Researcher: The binder covers a surface of loops, a strand pair and nearby helices on the target, a cytochrome c domain-containing protein.

The target sequence, possibly a single domain, is MRFAPLFLLCFGTAFGADSFITKDEYAKLLYENPRGISCAKCHGEKGEGKIIASYKEEGKKRHLETTPIYMLDYARFKKGTQRAKGVMPQYYLTENEIAALYYYLQTINKPKQKEE

The starting 72-residue minibinder is GERRVYSRLIMRDTYPATINGKRYTATNEVIETRVEDDEGPYIEYHNPIHLRSADGTEINIDLYGRVYRYRQ

Structure prediction before any mutation:
């Protein structure tokens, strides 16, 4: 019912042209901003893991740290993204999004190679 | 033109979480803030995650949201 092509959000779909974004660019952007909160904030820029919190437990300094995820096979990666009830936010990722995230991590962690 | 700035809670979930064999109550929030300035509107997200155990240990994960800038 509120479909007058009006004023408020007429061109909310004008963000970028999908036909001009490469698979590599899409995968990177998704990893960095899947739905407002970056995967990299907890998993590192390349999925290498990082300390995500520092706290004290009975006076002792402790760290909460994620482990690397770039070496997981697809099945384990997918299961990790679908796990409920950990510290990882619930993103409700689609199959295509999970595949793109996996593709990104595989690609960014390939051994350095020739630049053509 | 007039500016509009709002913050709204997109999600708040409280659930049990187990980390290294220890149980916590986790509160996970996503807060969306919409800002309009002279360059146009943009959106920020903040995702605080708070964990508390029965023995009083607290863990705060301080996640910063990504800024989007719309085209008008």
């Amino acid at each position: 019912m509120r479909f007058a092509p009006l004023f408020l959000l007429c061109f909310g779909t004008a963000f970028g042209a999908d036909s001009f974004i490469t698979k590599d660019e899409y995968a990177k952007l998704l990893y960095e901003n899947p739905r407002g909160i970056s995967c990299a904030k907890c998993h590192g820029e390349k999925g290498e893991g990082k300390i995500i919190a520092s706290y004290k437990e009975e006076g002792k300094k402790r760290h909460l740290e994620t482990t690397p995820i770039y070496m997981l096979d697809y099945a384990r990666f997918k299961k990790g993204t679908q796990r409920a009830k950990g510290v990882m936010p619930q993103y409700y990722l689609t199959e295509n999004e999970i595949a793109a995230l996996y593709y990104y991590l595989q690609t960014i962690n390939k051994p350095k190679q020739k630049e053509e | 033109g007039e500016r509009r700035v709002y913050s709204r809670l997109i999600m708040r979930d409280t659930y049990p979480a187990t980390i290294n064999g220890k149980r916590y109550t986790a509160t996970n929030e996503v807060i969306e803030t919409r800002v309009e300035d002279d360059e146009g509107p943009y959106i920020e997200y903040h995702n605080p995650i708070h964990l508390r155990s029965a023995d009083g240990t607290e863990i705060n994960i301080d996640l910063y949201g990504r800024v989007y800038r719309y085209r008008q």

How should I read the results?

Modeller: All structures and binding effects are model predictions, and experiments could disagree. Every change is in the binder, and each variant is compared with the parent sequence, the best design so far.

Researcher: The first variant has L51Y, Y64W and R66Q. L51 rests on target V87, Y64 grazes target I37 and K41, and R66 meets target E32 and forms a backbone hydrogen bond with G36. What happens?

Modeller: It is a far poorer predicted binder, with no reliable placement. Larger rings may crowd the interface, but the three effects cannot be separated.

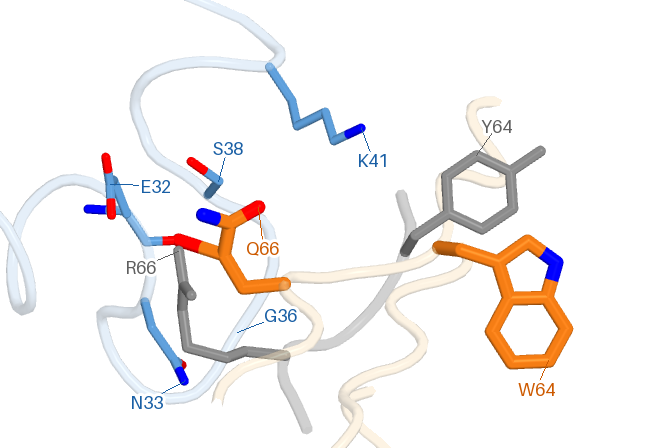
R66Q and Y64W near target E32, G36 and K41, with old side chains gray, new ones orange and target residues blue. Throughout, dashed lines are the polar contacts of just the one model drawn; a bond that most other predictions lack is treated as absent in the text.

Researcher: What about Y68L, where the loop tyrosine touches target N33?

Modeller: Predicted binding is essentially unchanged, so the parent sequence stays. Leucine makes no lasting contact, suggesting that this one is dispensable.

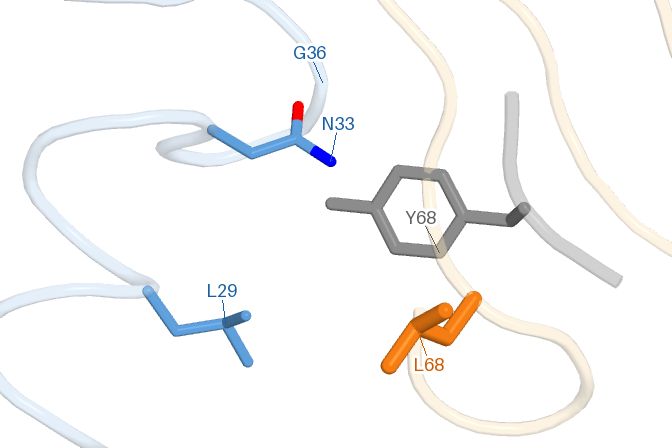
Y68L beside target L29, N33 and G36.

Researcher: And R66W, R69V and R71K? Of these arginines, only R66 steadily engages the target, at E32 and G36.

Modeller: The set is expected to hurt binding and is dropped. None of the new residues holds a contact, although binder Y45 gains target R35. Losing the contacts of R66 is a plausible cause.

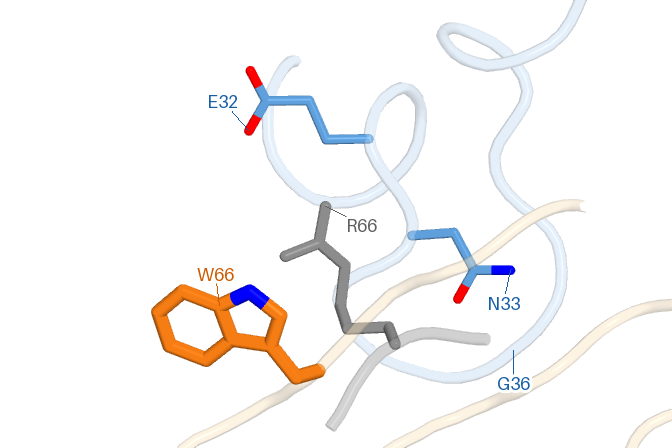
R66W near target E32, N33 and G36.

Researcher: Consider T57R with R66P. T57 lies against target Y55 and E57, and R66 against target E32 and G36.

Modeller: This is inferior by the score, and its position on the target is uncertain. Proline lacks a backbone NH and disrupts strands, which could undo the pairing with target G36, though T57R may contribute.

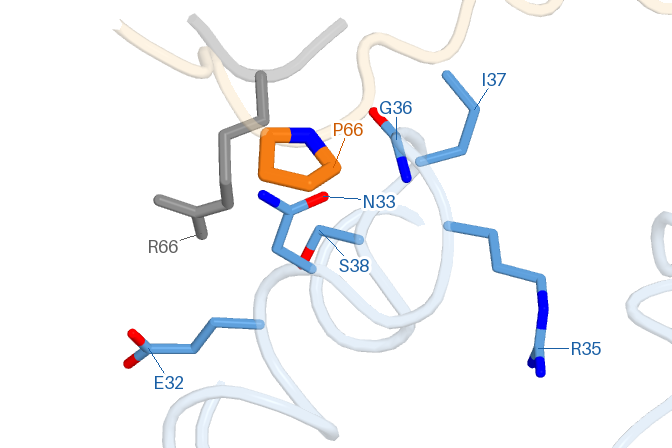
R66P overlaid on the parent's pose, near target E32 and G36.

Researcher: How do H46Y and G65E fare? H46 has no stable contact, and G65 just brushes target G36 and I37.

Modeller: They are computed to be favorable, and both enter the parent sequence. E65 reaches target P34 and forms a salt bridge with K41, while binder Y15 gains target V87. Y46 makes no steady contact, so the charge pair is the likelier explanation, though it is not isolated.

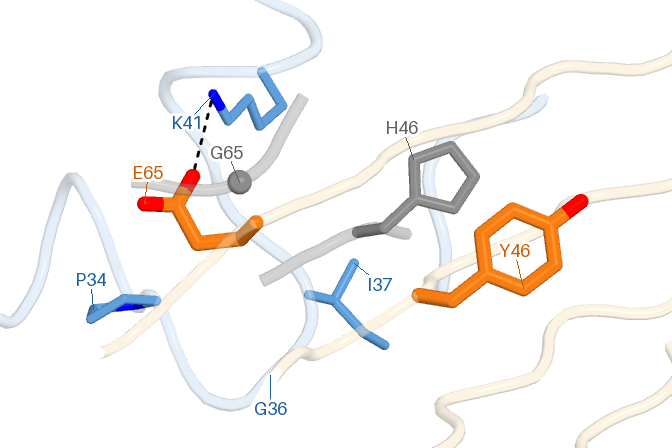
G65E and H46Y, with target P34, I37 and K41.

Researcher: What does I61Y do? The isoleucine sits in the fourth strand against target I52 and L64.

Modeller: It is predicted to boost binding and is carried forward. Tyrosine keeps both neighbors, adds target A53 and hydrogen-bonds to the backbone of I52. The binder shifts: its I10 reaches target Y92 and its M11 reaches P89 and Q90, while its Y15 loses V87 and P89. A broad ring with a polar tip seems to suit this hydrophobic patch.

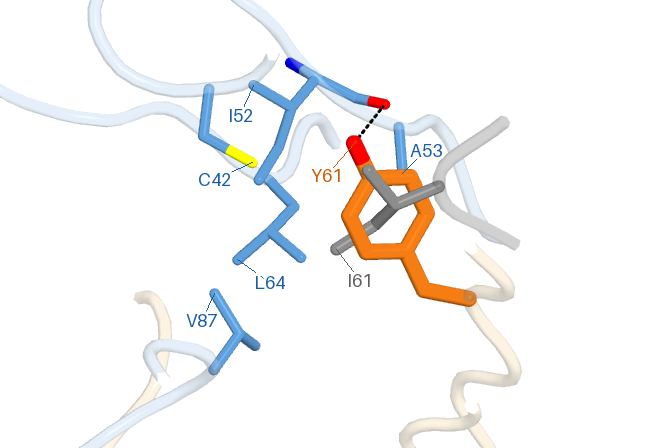
I61Y among target I52, A53 and L64.

Researcher: Take A17H, Y45N and Y61S. A17 skims target G86, Y45 covers target R35 and G36, and Y61 has the contacts just described.

Modeller: They are expected to hurt greatly, and no convincing pose emerges. Removing two aromatic rings probably strips away much packing, but no single change can be blamed.

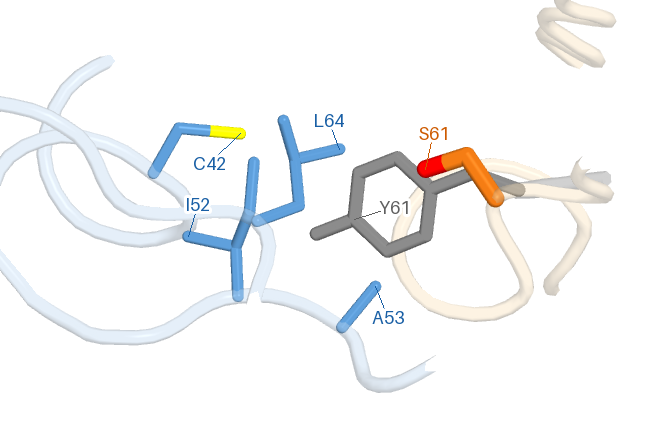
Y61S overlaid on the parent's pose, by target I52, A53 and L64.

Researcher: What of Y15R, T33S and V67H? Y15 lies along target A84 to G86, bonding to the G86 backbone. T33 has no steady contact, and V67 touches target N33.

Modeller: The variant is superior by the score and becomes the parent sequence. R15 hydrogen-bonds to the backbone of target G86 and M88, H67 keeps target N33, and S33 stays uninvolved. Binder A17, Y45 and L51 gain target G86, I37 and V87 respectively, while packing on target Y92 and E57 is lost. Arginine can donate several hydrogen bonds to a loop's carbonyls, but the credit belongs to the set.

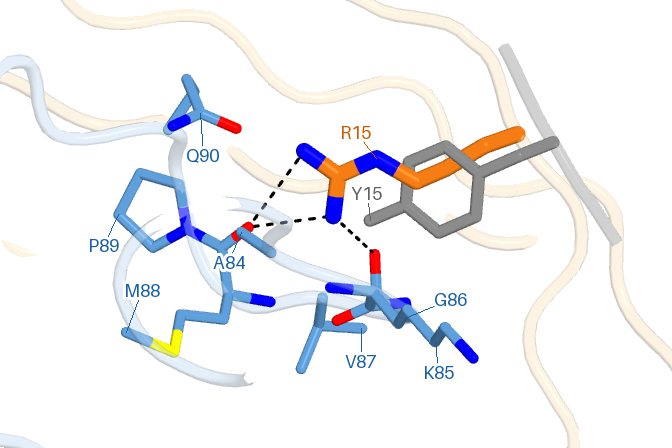
Y15R along target K85, G86 and M88.

Researcher: Then R15M with Y24H? R15 holds that target loop, and Y24 lightly touches target Y55.

Modeller: The prediction is about level, and the parent sequence stands. M15 rests on target A84 and K85 without the hydrogen bonds, and H24 has no lasting contact. Binder P16 gains a backbone bond to target G86, which may compensate.

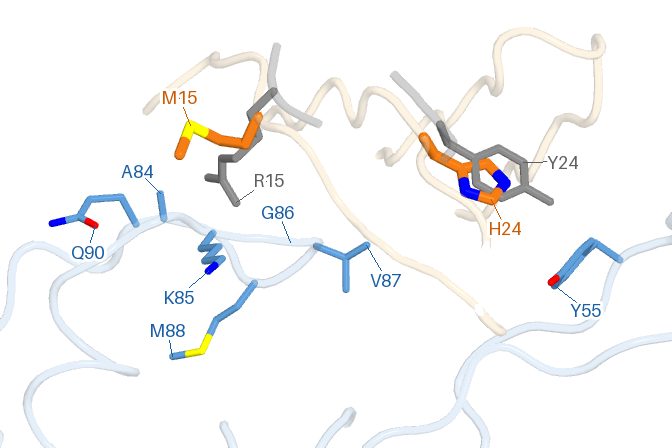
R15M and Y24H, with target Y55, A84, K85 and G86.

Researcher: And R71S, in the tail, where arginine grazes target Y26?

Modeller: It is computed to be neutral and is not kept. Serine loses that faint contact, which apparently contributes little.

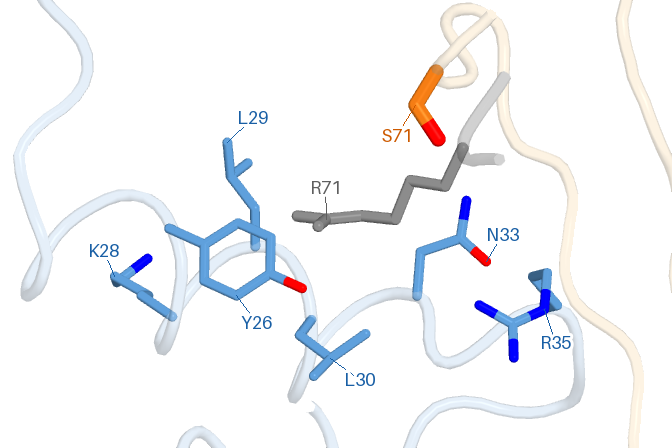
R71S near target Y26.

Researcher: What follows from N20R, N47W and E65Q? N20 hydrogen-bonds to target Y55 and the H63 backbone, and N47 touches target I37. E65 now lies against target I37, S38 and K41, hydrogen-bonding to S38.

Modeller: They are predicted to diminish binding sharply. R20 loses both bonds and sits beside the like charge of target R62. Q65 retains only target I37, while W47 adds target P89. Lost hydrogen bonds and repulsion probably outweigh the extra packing.

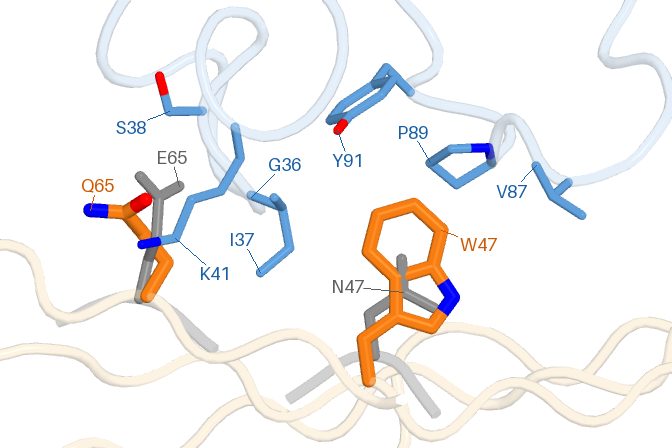
E65Q and N47W, with target I37, S38, K41 and P89.

Researcher: How about K22N and I49R? K22 forms a salt bridge with target E57, and I49 leans on target V87.

Modeller: This is a much poorer predicted binder, without a dependable pose. Removing a charge pair could be costly, as could putting a charge against valine.

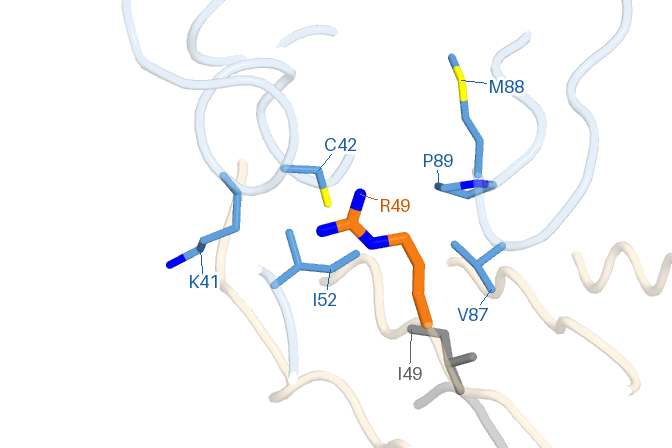
I49R overlaid on the parent's pose, near target V87.

Researcher: What if R15Y restores the tyrosine? R15 touches target K85 and bonds to the backbone at G86 and M88.

Modeller: The two are roughly tied by the score, so R15 stays. Tyrosine covers target A84 to G86 and keeps only the G86 bond, with small contact trades elsewhere. This suggests that arginine alone does not explain the earlier gain from Y15R, T33S and V67H.

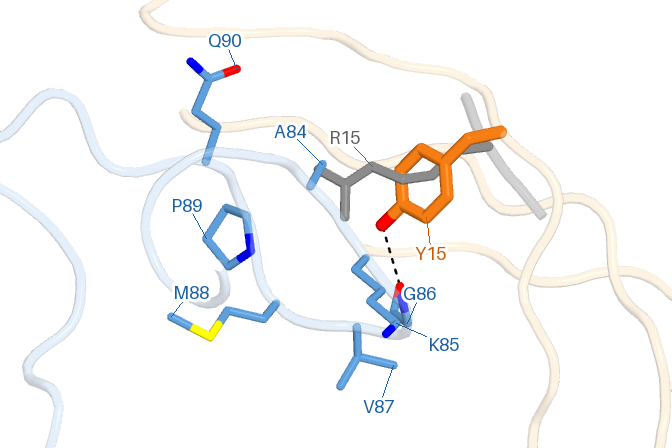
R15Y along target A84, K85, G86 and M88.

Researcher: Consider A26S, V30K and E65K. A26 and V30 just reach target V87 and P89 respectively, and E65 engages target I37, S38 and K41.

Modeller: They are computed to be strongly unfavorable. K65 only brushes target N33 and G36, S26 remains marginal and K30 loses contact. The pose shifts, taking binder M11 off target P89 and Q90. Repulsion between K65 and target K41 is a likely contributor.

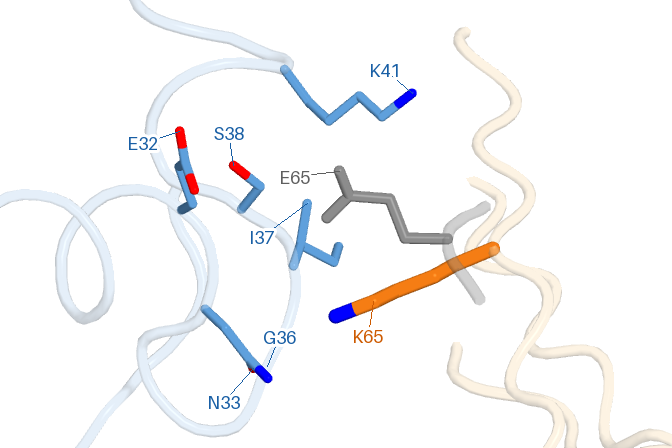
E65K near target N33, G36, S38 and K41.

Researcher: And Y24N alone? This second-strand tyrosine makes only slight contact with target Y55.

Modeller: It is far inferior by the score, with no trustworthy placement. The contacts do not explain this. Since histidine is tolerated here alongside R15M, a ring may support the binder's own sheet.

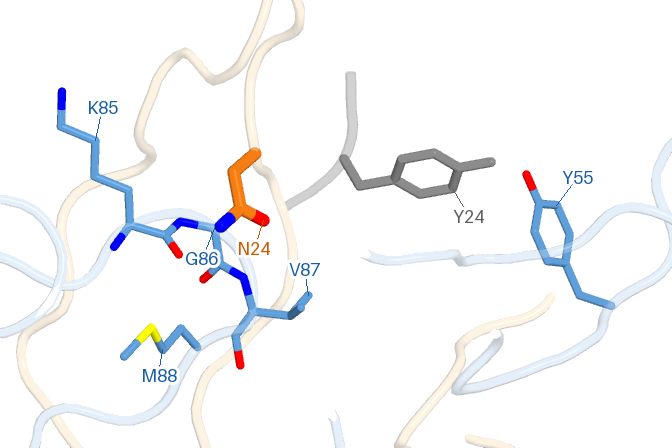
Y24N overlaid on the parent's pose, near target Y55 and V87.

Researcher: What about K22E, I49A and E65L? The old residues engage target E57, V87 and the I37, S38 and K41 patch, respectively.

Modeller: The combination is expected to hurt severely, and no clear pose remains. Plausibly E22 repels target E57, alanine covers too little of V87, and leucine cannot replace the polar bonds of E65.

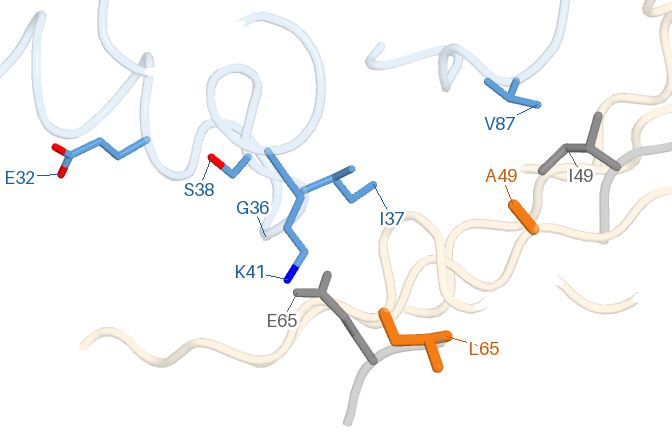
E65L and I49A, with target S38, K41 and V87.

Researcher: Which design is best overall?

Modeller: The one carrying Y15R, T33S, H46Y, I61Y, G65E and V67H. It is a far better predicted binder than the start, with a confidently modelled interface.

Its sequence is GERRVYSRLIMRDTRPATINGKRYTATNEVIESRVEDDEGPYIEYYNPIHLRSADGTEINYDLYERHYRYRQ

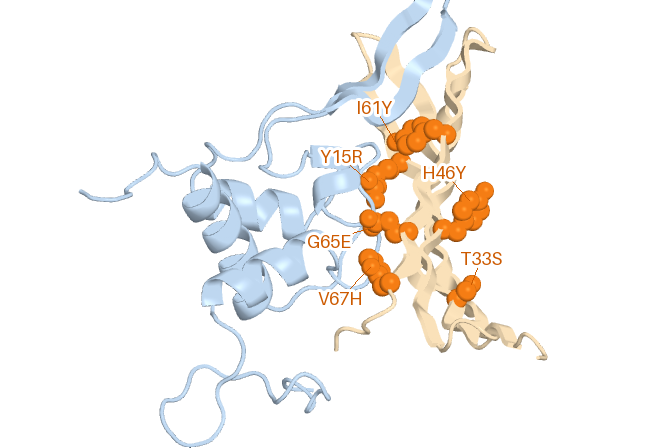
The final complex, with the target pale blue, the binder pale orange and side chains that differ from the start as orange spheres.

Researcher: What does this target want from a binder?

Modeller: The predictions favor tyrosine at binder position 61 against target I52, A53 and L64, the one gain traced to a single change. Grouped changes also point to glutamate at binder 65 for target S38 and K41, lysine at 22 for target E57, asparagine at 20 for target Y55 and H63, tyrosine at 45 over target R35 to I37, and aliphatic side chains at 49 and 51 over target V87.

Binder position 15 accepts arginine or tyrosine, and probably methionine, while 68 and 71 appear tolerant. Keeping a ring at 24 and arginine at 66 looks prudent. The predictions discourage proline at 66, a charge against target V87, positive charges facing target K41 or R62, and a negative one facing target E57.